Designing an antibody Fv against a Paramecium RING-type protein

The target is a RING-type domain-containing protein from Paramecium: MIQIVEERSEGQQSQQFGIDEAISRRWDEVANQLRQEIQQLERQMWQNNVDRMFQKGNGVPKKYLQKLKQMKMGKSNRQCSICCNQFEKDELIIQLPCKHIYHKFCVESWLQNSTKCPNCRADVLEELRGLEK

The starting Fv, with VH and VL each numbered sequentially: VH: EVQLQESGPSLVKPSQTLSLTCSVTGDSITSKNWSWIRKFPGNKLEYMGYITYEGGALYHPSLKSRISITRDTSKNQYYLQLNSVTTEDTATYYCARTNGDYWGQGTSVTVSS VL: DIVLTQSPATLSVTPGDSVSLSCRASQSVGRNLHWYQQKSHESPRLLIKYASESLSGIPSRFSGSGSGTDFTLSINSVETEDFGMYFCQQKLFPPWTFGGGTKLEIK

Co-folded model of the target and the binder:
């Protein structure tokens, strides 16, 4: 999911005062928790040996790489966990079947050396084979 | 106009802690990732680590036991701390935006008795 | 660690010459190879990202090519302002590493 979930900003929002504030606080808590989880994954990328995410000599064959969903990045504060640069608007990105996103050239380069998602370690090749069939 | 400027001591004694500051103008340090890189005599560059837009830091494995990268968002500054330095830590130290498009001028640090 | 080997170490040329600088990676980095220029007493300047994509404001005489393990930075018709150090960098596999550099100097 590349696009940030649109927040509705219509003038006729809920008129339930206390409930709306409580719901907003819970969404802020969820957002903070997700932010902390992302930070932890980023720290793990550099601090862990990448052997489990890197397989020598075995990657995703080119015919399956061509099946990956490519799109242009919208407005985002997210980053590519391969190069650790934030996405800029209109950059080419790829979404893996597990829904993680990366710069096109970063993930294509990564998948020449590994069949695994850098973030969640899902086997991209197996997932692409399942979608084909 | 994003600008980065390093500041800190130019001479540090062995076994002491090297502390450097990067002051950032023209961008918020909470909107991007920010790096420390050093260049040794003989033109060898080493990527030391970076701090993320959310404040987490990641470090080169060979430095992990003695490096710390932190920030102060109210001052729009981020910092390098390198403990237990030796003469092998003599280098020019750069701060940079992690994508490589903006660098500070560099600050020369000598570790010597 | 991925080792980037740059050759030649020094390249002496006359302004107007065209040159090629080599960077070889110890294992495939795909297209995650970037080129920097560093002139004397200056900070590194990013020239080329992803092996061949020029940054805004970089003169068209600079171009990059290659993929996998073998990469080339080409400078068509070297100008006097181009003399200095050139470094390649990989950012695919941590720790991210730089090559040892090529010094481009006046003959």

All structures and effects described here come from computation, not from experiment.

Step 1. Computationally, the binder carrying VL L92M binds far less well than the starting design. Leu92, in CDR-L3, rests against Ser109 and Trp110 on a target helix. With methionine there, no reliable complex is predicted. Both side chains are hydrophobic, so this spot probably depends on leucine's compact, branched shape.

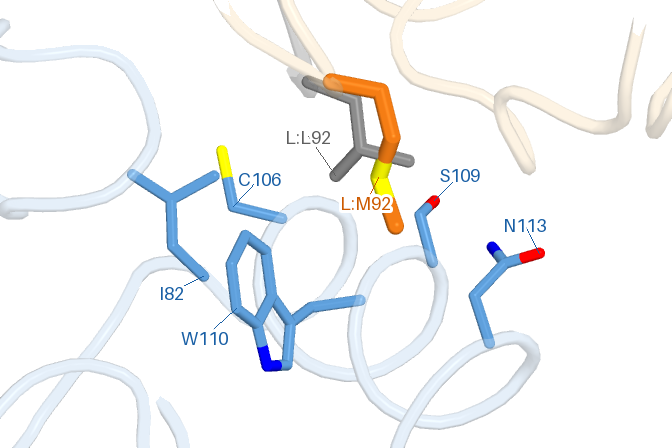
VL L92M overlaid on the earlier pose near target Ser109 and Trp110, with the old side chain gray, the new one orange and target residues blue. Only one of the repeated predictions is pictured each time, with dashes for its possible hydrogen bonds; some don't hold up in repeat predictions, and the text doesn't count them.

Step 2. With VH Y59F and VL Y50K, predicted binding is much looser. VH Tyr59 only grazes target Trp46, whereas VL Tyr50, in CDR-L2, lies against target Phe105 and Cys106. The variant has no dependable pose. Trading an aromatic ring for a charge beside that nonpolar patch is a plausible cause, though the two substitutions cannot be separated.

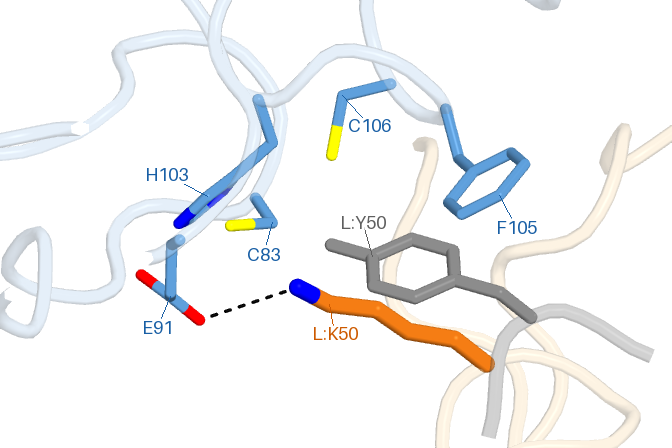
VL Y50K with target His103, Phe105 and Cys106.

Step 3. For VH Y53E and L58V together with VL V29I and R31H, predicted binding heads sharply downward. In the working design, VH Tyr53 leans on target Gln79 and Gln86, and VH Leu58 on Arg43 and Trp46. VL Arg31 meets target Phe105 and hydrogen-bonds through its backbone to Ser109, which VL Val29 just brushes. No credible pose remains, and any of the four changes could be responsible.

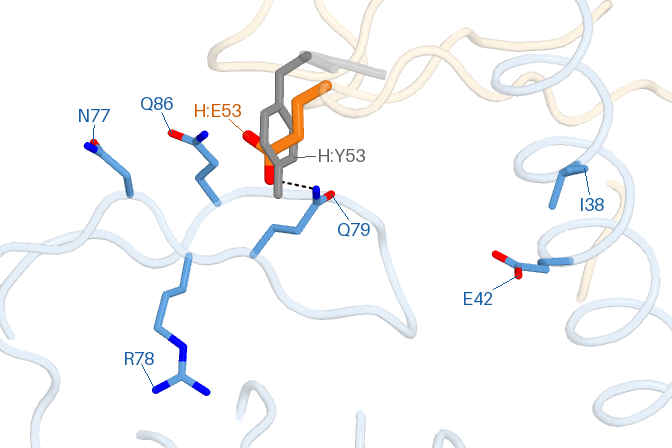
VH Y53E with target Gln79 and Gln86.

Step 4. The binder with VH E54Y should bind about as avidly as the working design. Glu54, in CDR-H2, hardly reaches target Gln39. Tyrosine settles against target Arg35 and Gln39 and hydrogen-bonds to Glu42. These extra contacts bring no clear gain, suggesting that this region contributes little, and Glu54 stays.

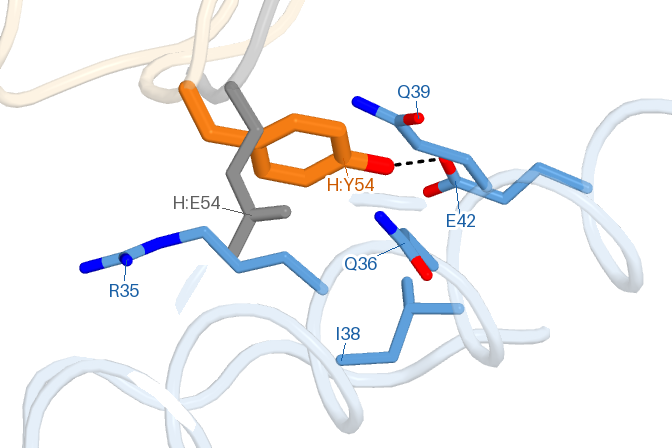
VH E54Y with target Arg35, Gln39 and Glu42.

Step 5. VH A57T yields a binder predicted to be equivalent to the working design. Ala57, also in CDR-H2, skims target Arg43, while Thr57 makes a backbone hydrogen bond to target Gln40. Elsewhere, VL Asn32 loses contact with target Cys106. Gain and loss may cancel, and the substitution is not kept.

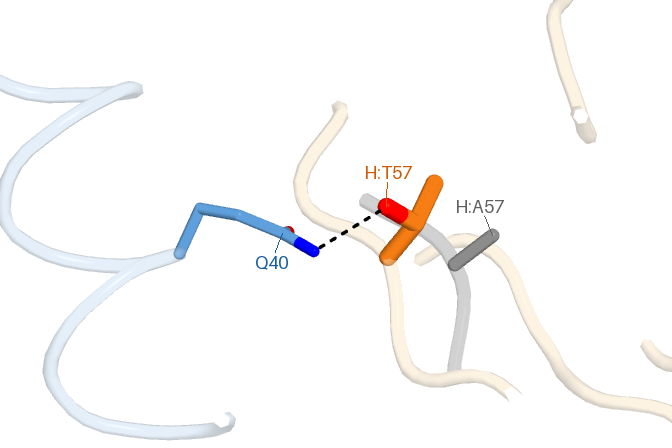
VH A57T with target Gln40.

Step 6. In the model, the binder carrying VH E54Q, Y59N and T98V plus VL K49G compares very unfavorably with the working design. The original residues touch the target only lightly: VH Glu54 at Gln39, Tyr59 at Trp46, Thr98 at Cys83 through Asn85, and VL Lys49 at Glu91. Such slight contacts do not explain why the variant finds no reliable pose. A glycine in the framework or the loss of the Tyr59 ring might unsettle the Fv itself.

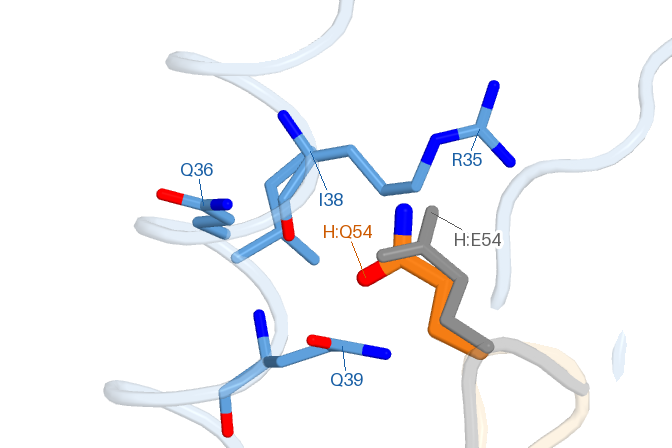
VH E54Q overlaid on the earlier pose near target Arg35 and Gln39.

Step 7. With VH K32N and VL Y50F, the Fv is predicted to bind more loosely. VH Lys32, in CDR-H1, makes a backbone hydrogen bond to target Gln86, which asparagine scarcely touches. VL Phe50 keeps target Phe105 and Cys106 and adds His103. As the pose moves, VL Val29 gains a backbone hydrogen bond to target Ser109, and VL Asn32 leaves Cys106. VH Asp101 also comes close to target Glu88, so repulsion between these acids may contribute to the drop.

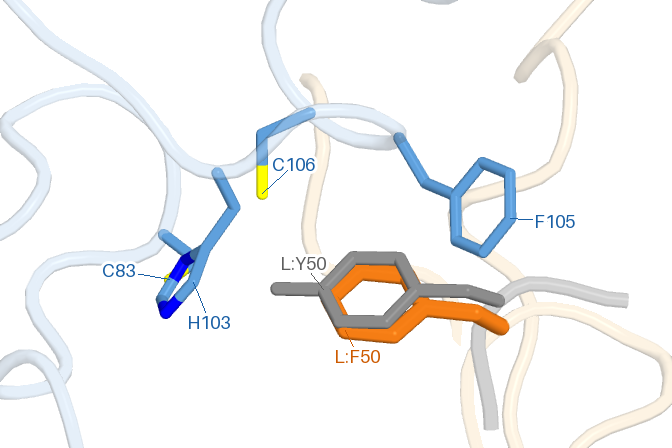
VL Y50F with target His103, Phe105 and Cys106.

Step 8. For VH K32R and D101I together with VL E53Q and P94K, the direction of predicted binding is upward. VH Arg32 exchanges the backbone bond to target Gln86 for a salt bridge with Glu88. Ile101 has no lasting target contact, but it removes the acid that approached Glu88 in step 7. VL Gln53 stays on target Phe105, while VL position 94 gives up Trp46 and only grazes Cys84. The pose shifts, and VL Asn32 slips off target Cys106. Better charge matching around Glu88 is a reasonable explanation, though no single change is isolated. All four enter the working design.

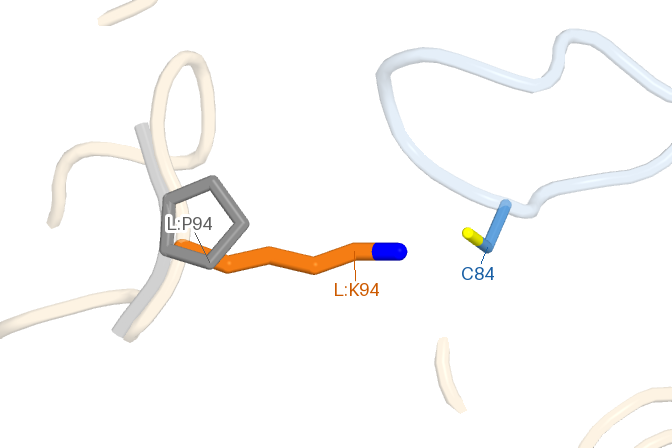
VL P94K near target Cys84, with the previous binder overlaid on the new pose.

Step 9. The binder with VL V29T and Y50L should bind far less avidly than the working design. Val29 has only a glancing contact with target Ser109, while Tyr50 covers Phe105 and Cys106. No trustworthy pose emerges. Leucine is hydrophobic but lacks a flat ring, which may matter here, although the polar threonine in CDR-L1 could share the blame.

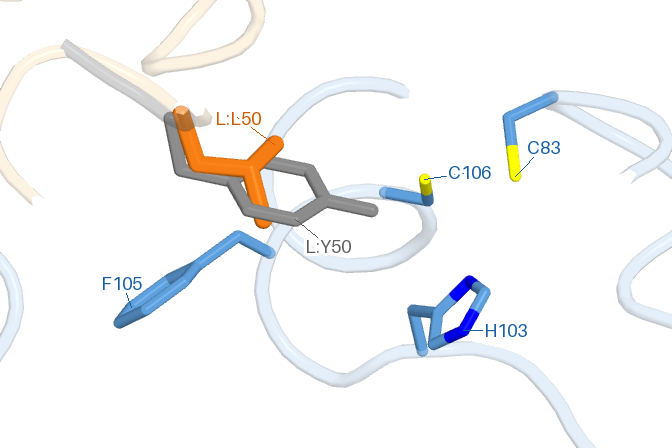
VL Y50L overlaid on the earlier pose near target Phe105 and Cys106.

Step 10. VH I29V gives a binder whose computed binding matches that of the working design. Neither residue at this CDR-H1 position holds a contact with the target. The pose moves, but trimming one carbon seems to matter little, and Ile29 stays.

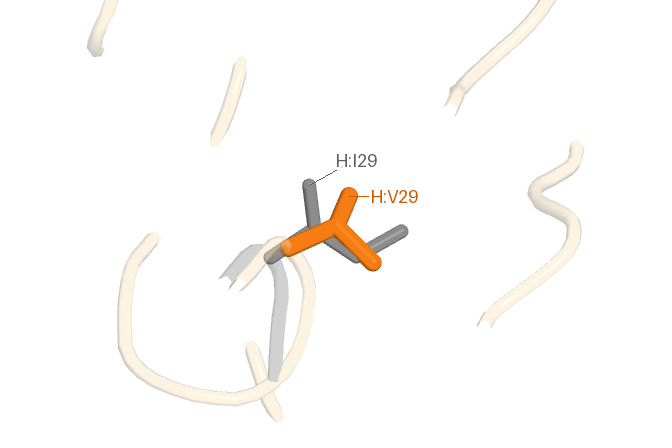
VH I29V, with the previous binder overlaid on the new pose and no target residue close enough to draw.

Step 11. Computationally, the binder carrying VL V29P and Y50S falls far below the working design, with no convincing pose. Serine is probably too small to cover target Phe105 and Cys106 as Tyr50 does. Proline may also distort CDR-L1 where Val29 approaches target Ser109, so the cause is again ambiguous.

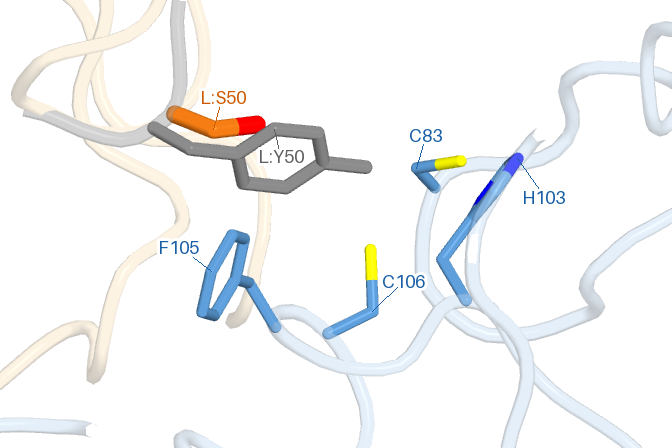
VL Y50S overlaid on the earlier pose near target Phe105 and Cys106.

Step 12. With VH L58W, the Fv is predicted to bind more tightly. By now Leu58 has no persistent target contact, and tryptophan makes none either. The pose adjusts, and VH Tyr53 gains contact with target Gln86. The benefit therefore looks indirect, perhaps because the larger ring braces CDR-H2. Trp58 joins the working design.

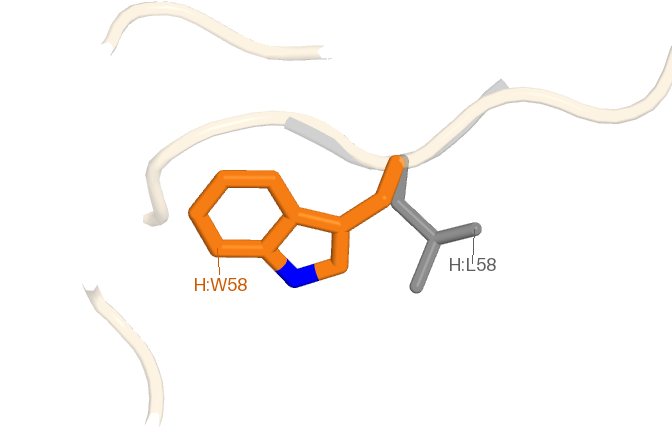
VH L58W, with the previous binder overlaid on the new pose and no target residue close enough to draw.

Step 13. For VH T98V together with VL Q53E, K94M and W96F, predicted binding stays level. VH Val98 sits more firmly than threonine against target Cys84 and Asn85. Despite a shift in pose, VL Glu53 still meets target Phe105, Met94 still only brushes Cys84, and Phe96 covers Cys83 and Cys84 as tryptophan does. These positions appear to allow some variety, at least in combination. None of the four is kept.

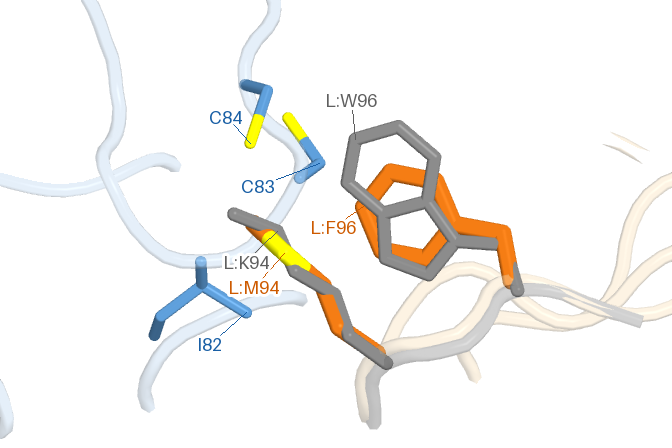
VL W96F and K94M near target Ile82, Cys83 and Cys84, with the previous binder overlaid on the new pose.

Step 14. The binder with VL Y50D should bind much less avidly than the working design. Aspartate still touches target Phe105 but loses Cys106, and the pose changes. Here position 50 is tested alone, and a short, charged side chain seems a poor cover for this nonpolar patch. That reading fits the large losses in the variants with lysine, leucine or serine, and the milder one in the variant with phenylalanine.

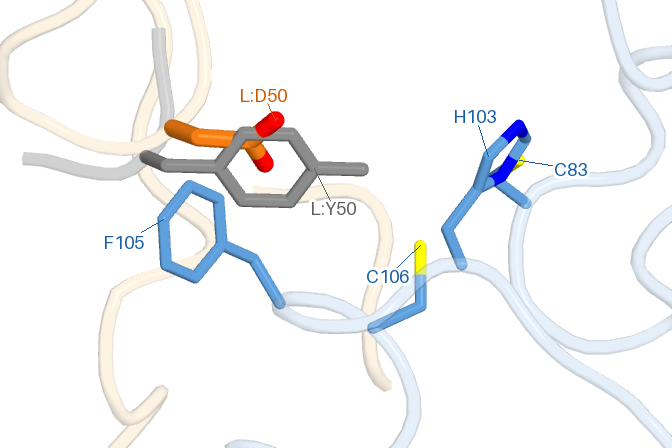
VL Y50D with target His103, Phe105 and Cys106.

Step 15. VH Y53F and VL K91Y, applied together, yield a binder predicted to be tighter. VH Phe53 keeps tyrosine's contacts with target Gln79 and Gln86, so the hydroxyl appears dispensable. VL Lys91, in CDR-L3, hydrogen-bonds to target Asn85 and the Cys83 backbone. In the shifted pose, Tyr91 gives up both bonds but remains against Cys83. A ring may suit this enclosed spot better than a charge, though neither substitution is tested alone. Both are kept.

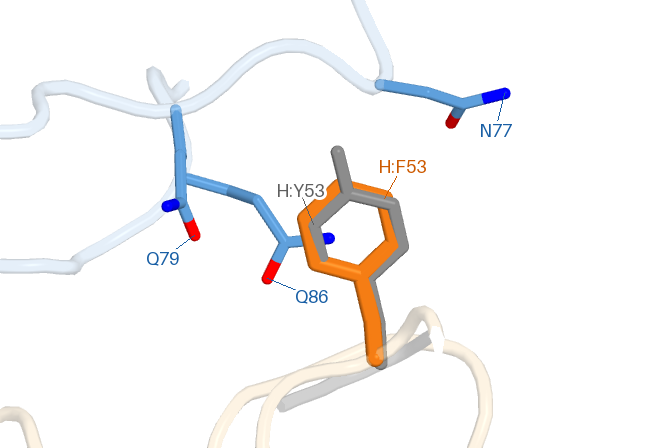
VH Y53F with target Asn77, Gln79 and Gln86.

This last design is the best overall, with a confidently modelled interface and far better predicted binding than the start. It carries VH K32R, Y53F, L58W and D101I, and VL E53Q, K91Y and P94K.

Its sequence is: VH: EVQLQESGPSLVKPSQTLSLTCSVTGDSITSRNWSWIRKFPGNKLEYMGYITFEGGAWYHPSLKSRISITRDTSKNQYYLQLNSVTTEDTATYYCARTNGIYWGQGTSVTVSS VL: DIVLTQSPATLSVTPGDSVSLSCRASQSVGRNLHWYQQKSHESPRLLIKYASQSLSGIPSRFSGSGSGTDFTLSINSVETEDFGMYFCQQYLFKPWTFGGGTKLEIK

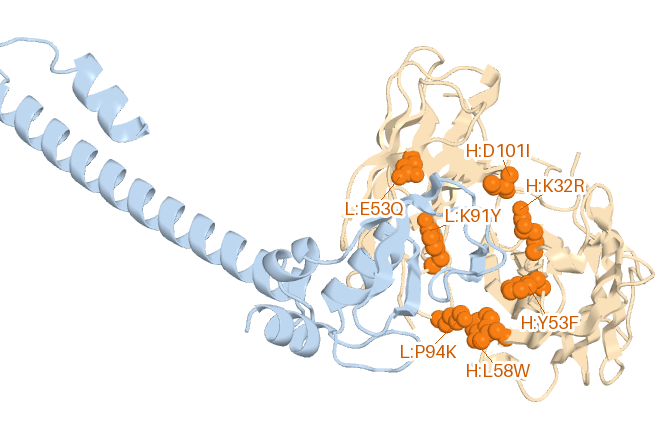
The final complex, with the target pale blue, the binder pale orange and side chains that differ from the start as orange spheres.

The predictions favor a binder that grips two neighboring parts of this target. On the helix from Phe105 to Asn113, they favor tyrosine at VL 50 over Phe105 and Cys106, and leucine at VL 92 against Ser109 and Trp110. VL Arg31 and Asn32 add hydrogen bonds to Ser109, and VL Phe93 meets Trp110 and Asn113.

Along the target stretch from Gln79 to Glu88, the preferred designs place aromatic rings at VL 91 and 96 by the cysteines, and at VH 53 by Gln79 and Gln86. VH Ser31, Asn33 and Asn99 supply hydrogen bonds, and arginine at VH 32 pairs with Glu88. Tryptophan at VH 58 seems to help indirectly.

The models argue against a nonaromatic residue at VL 50, methionine at VL 92 and, more tentatively, an acid near target Glu88. Extra contacts with the target from Arg35 to Glu42 bring no predicted gain.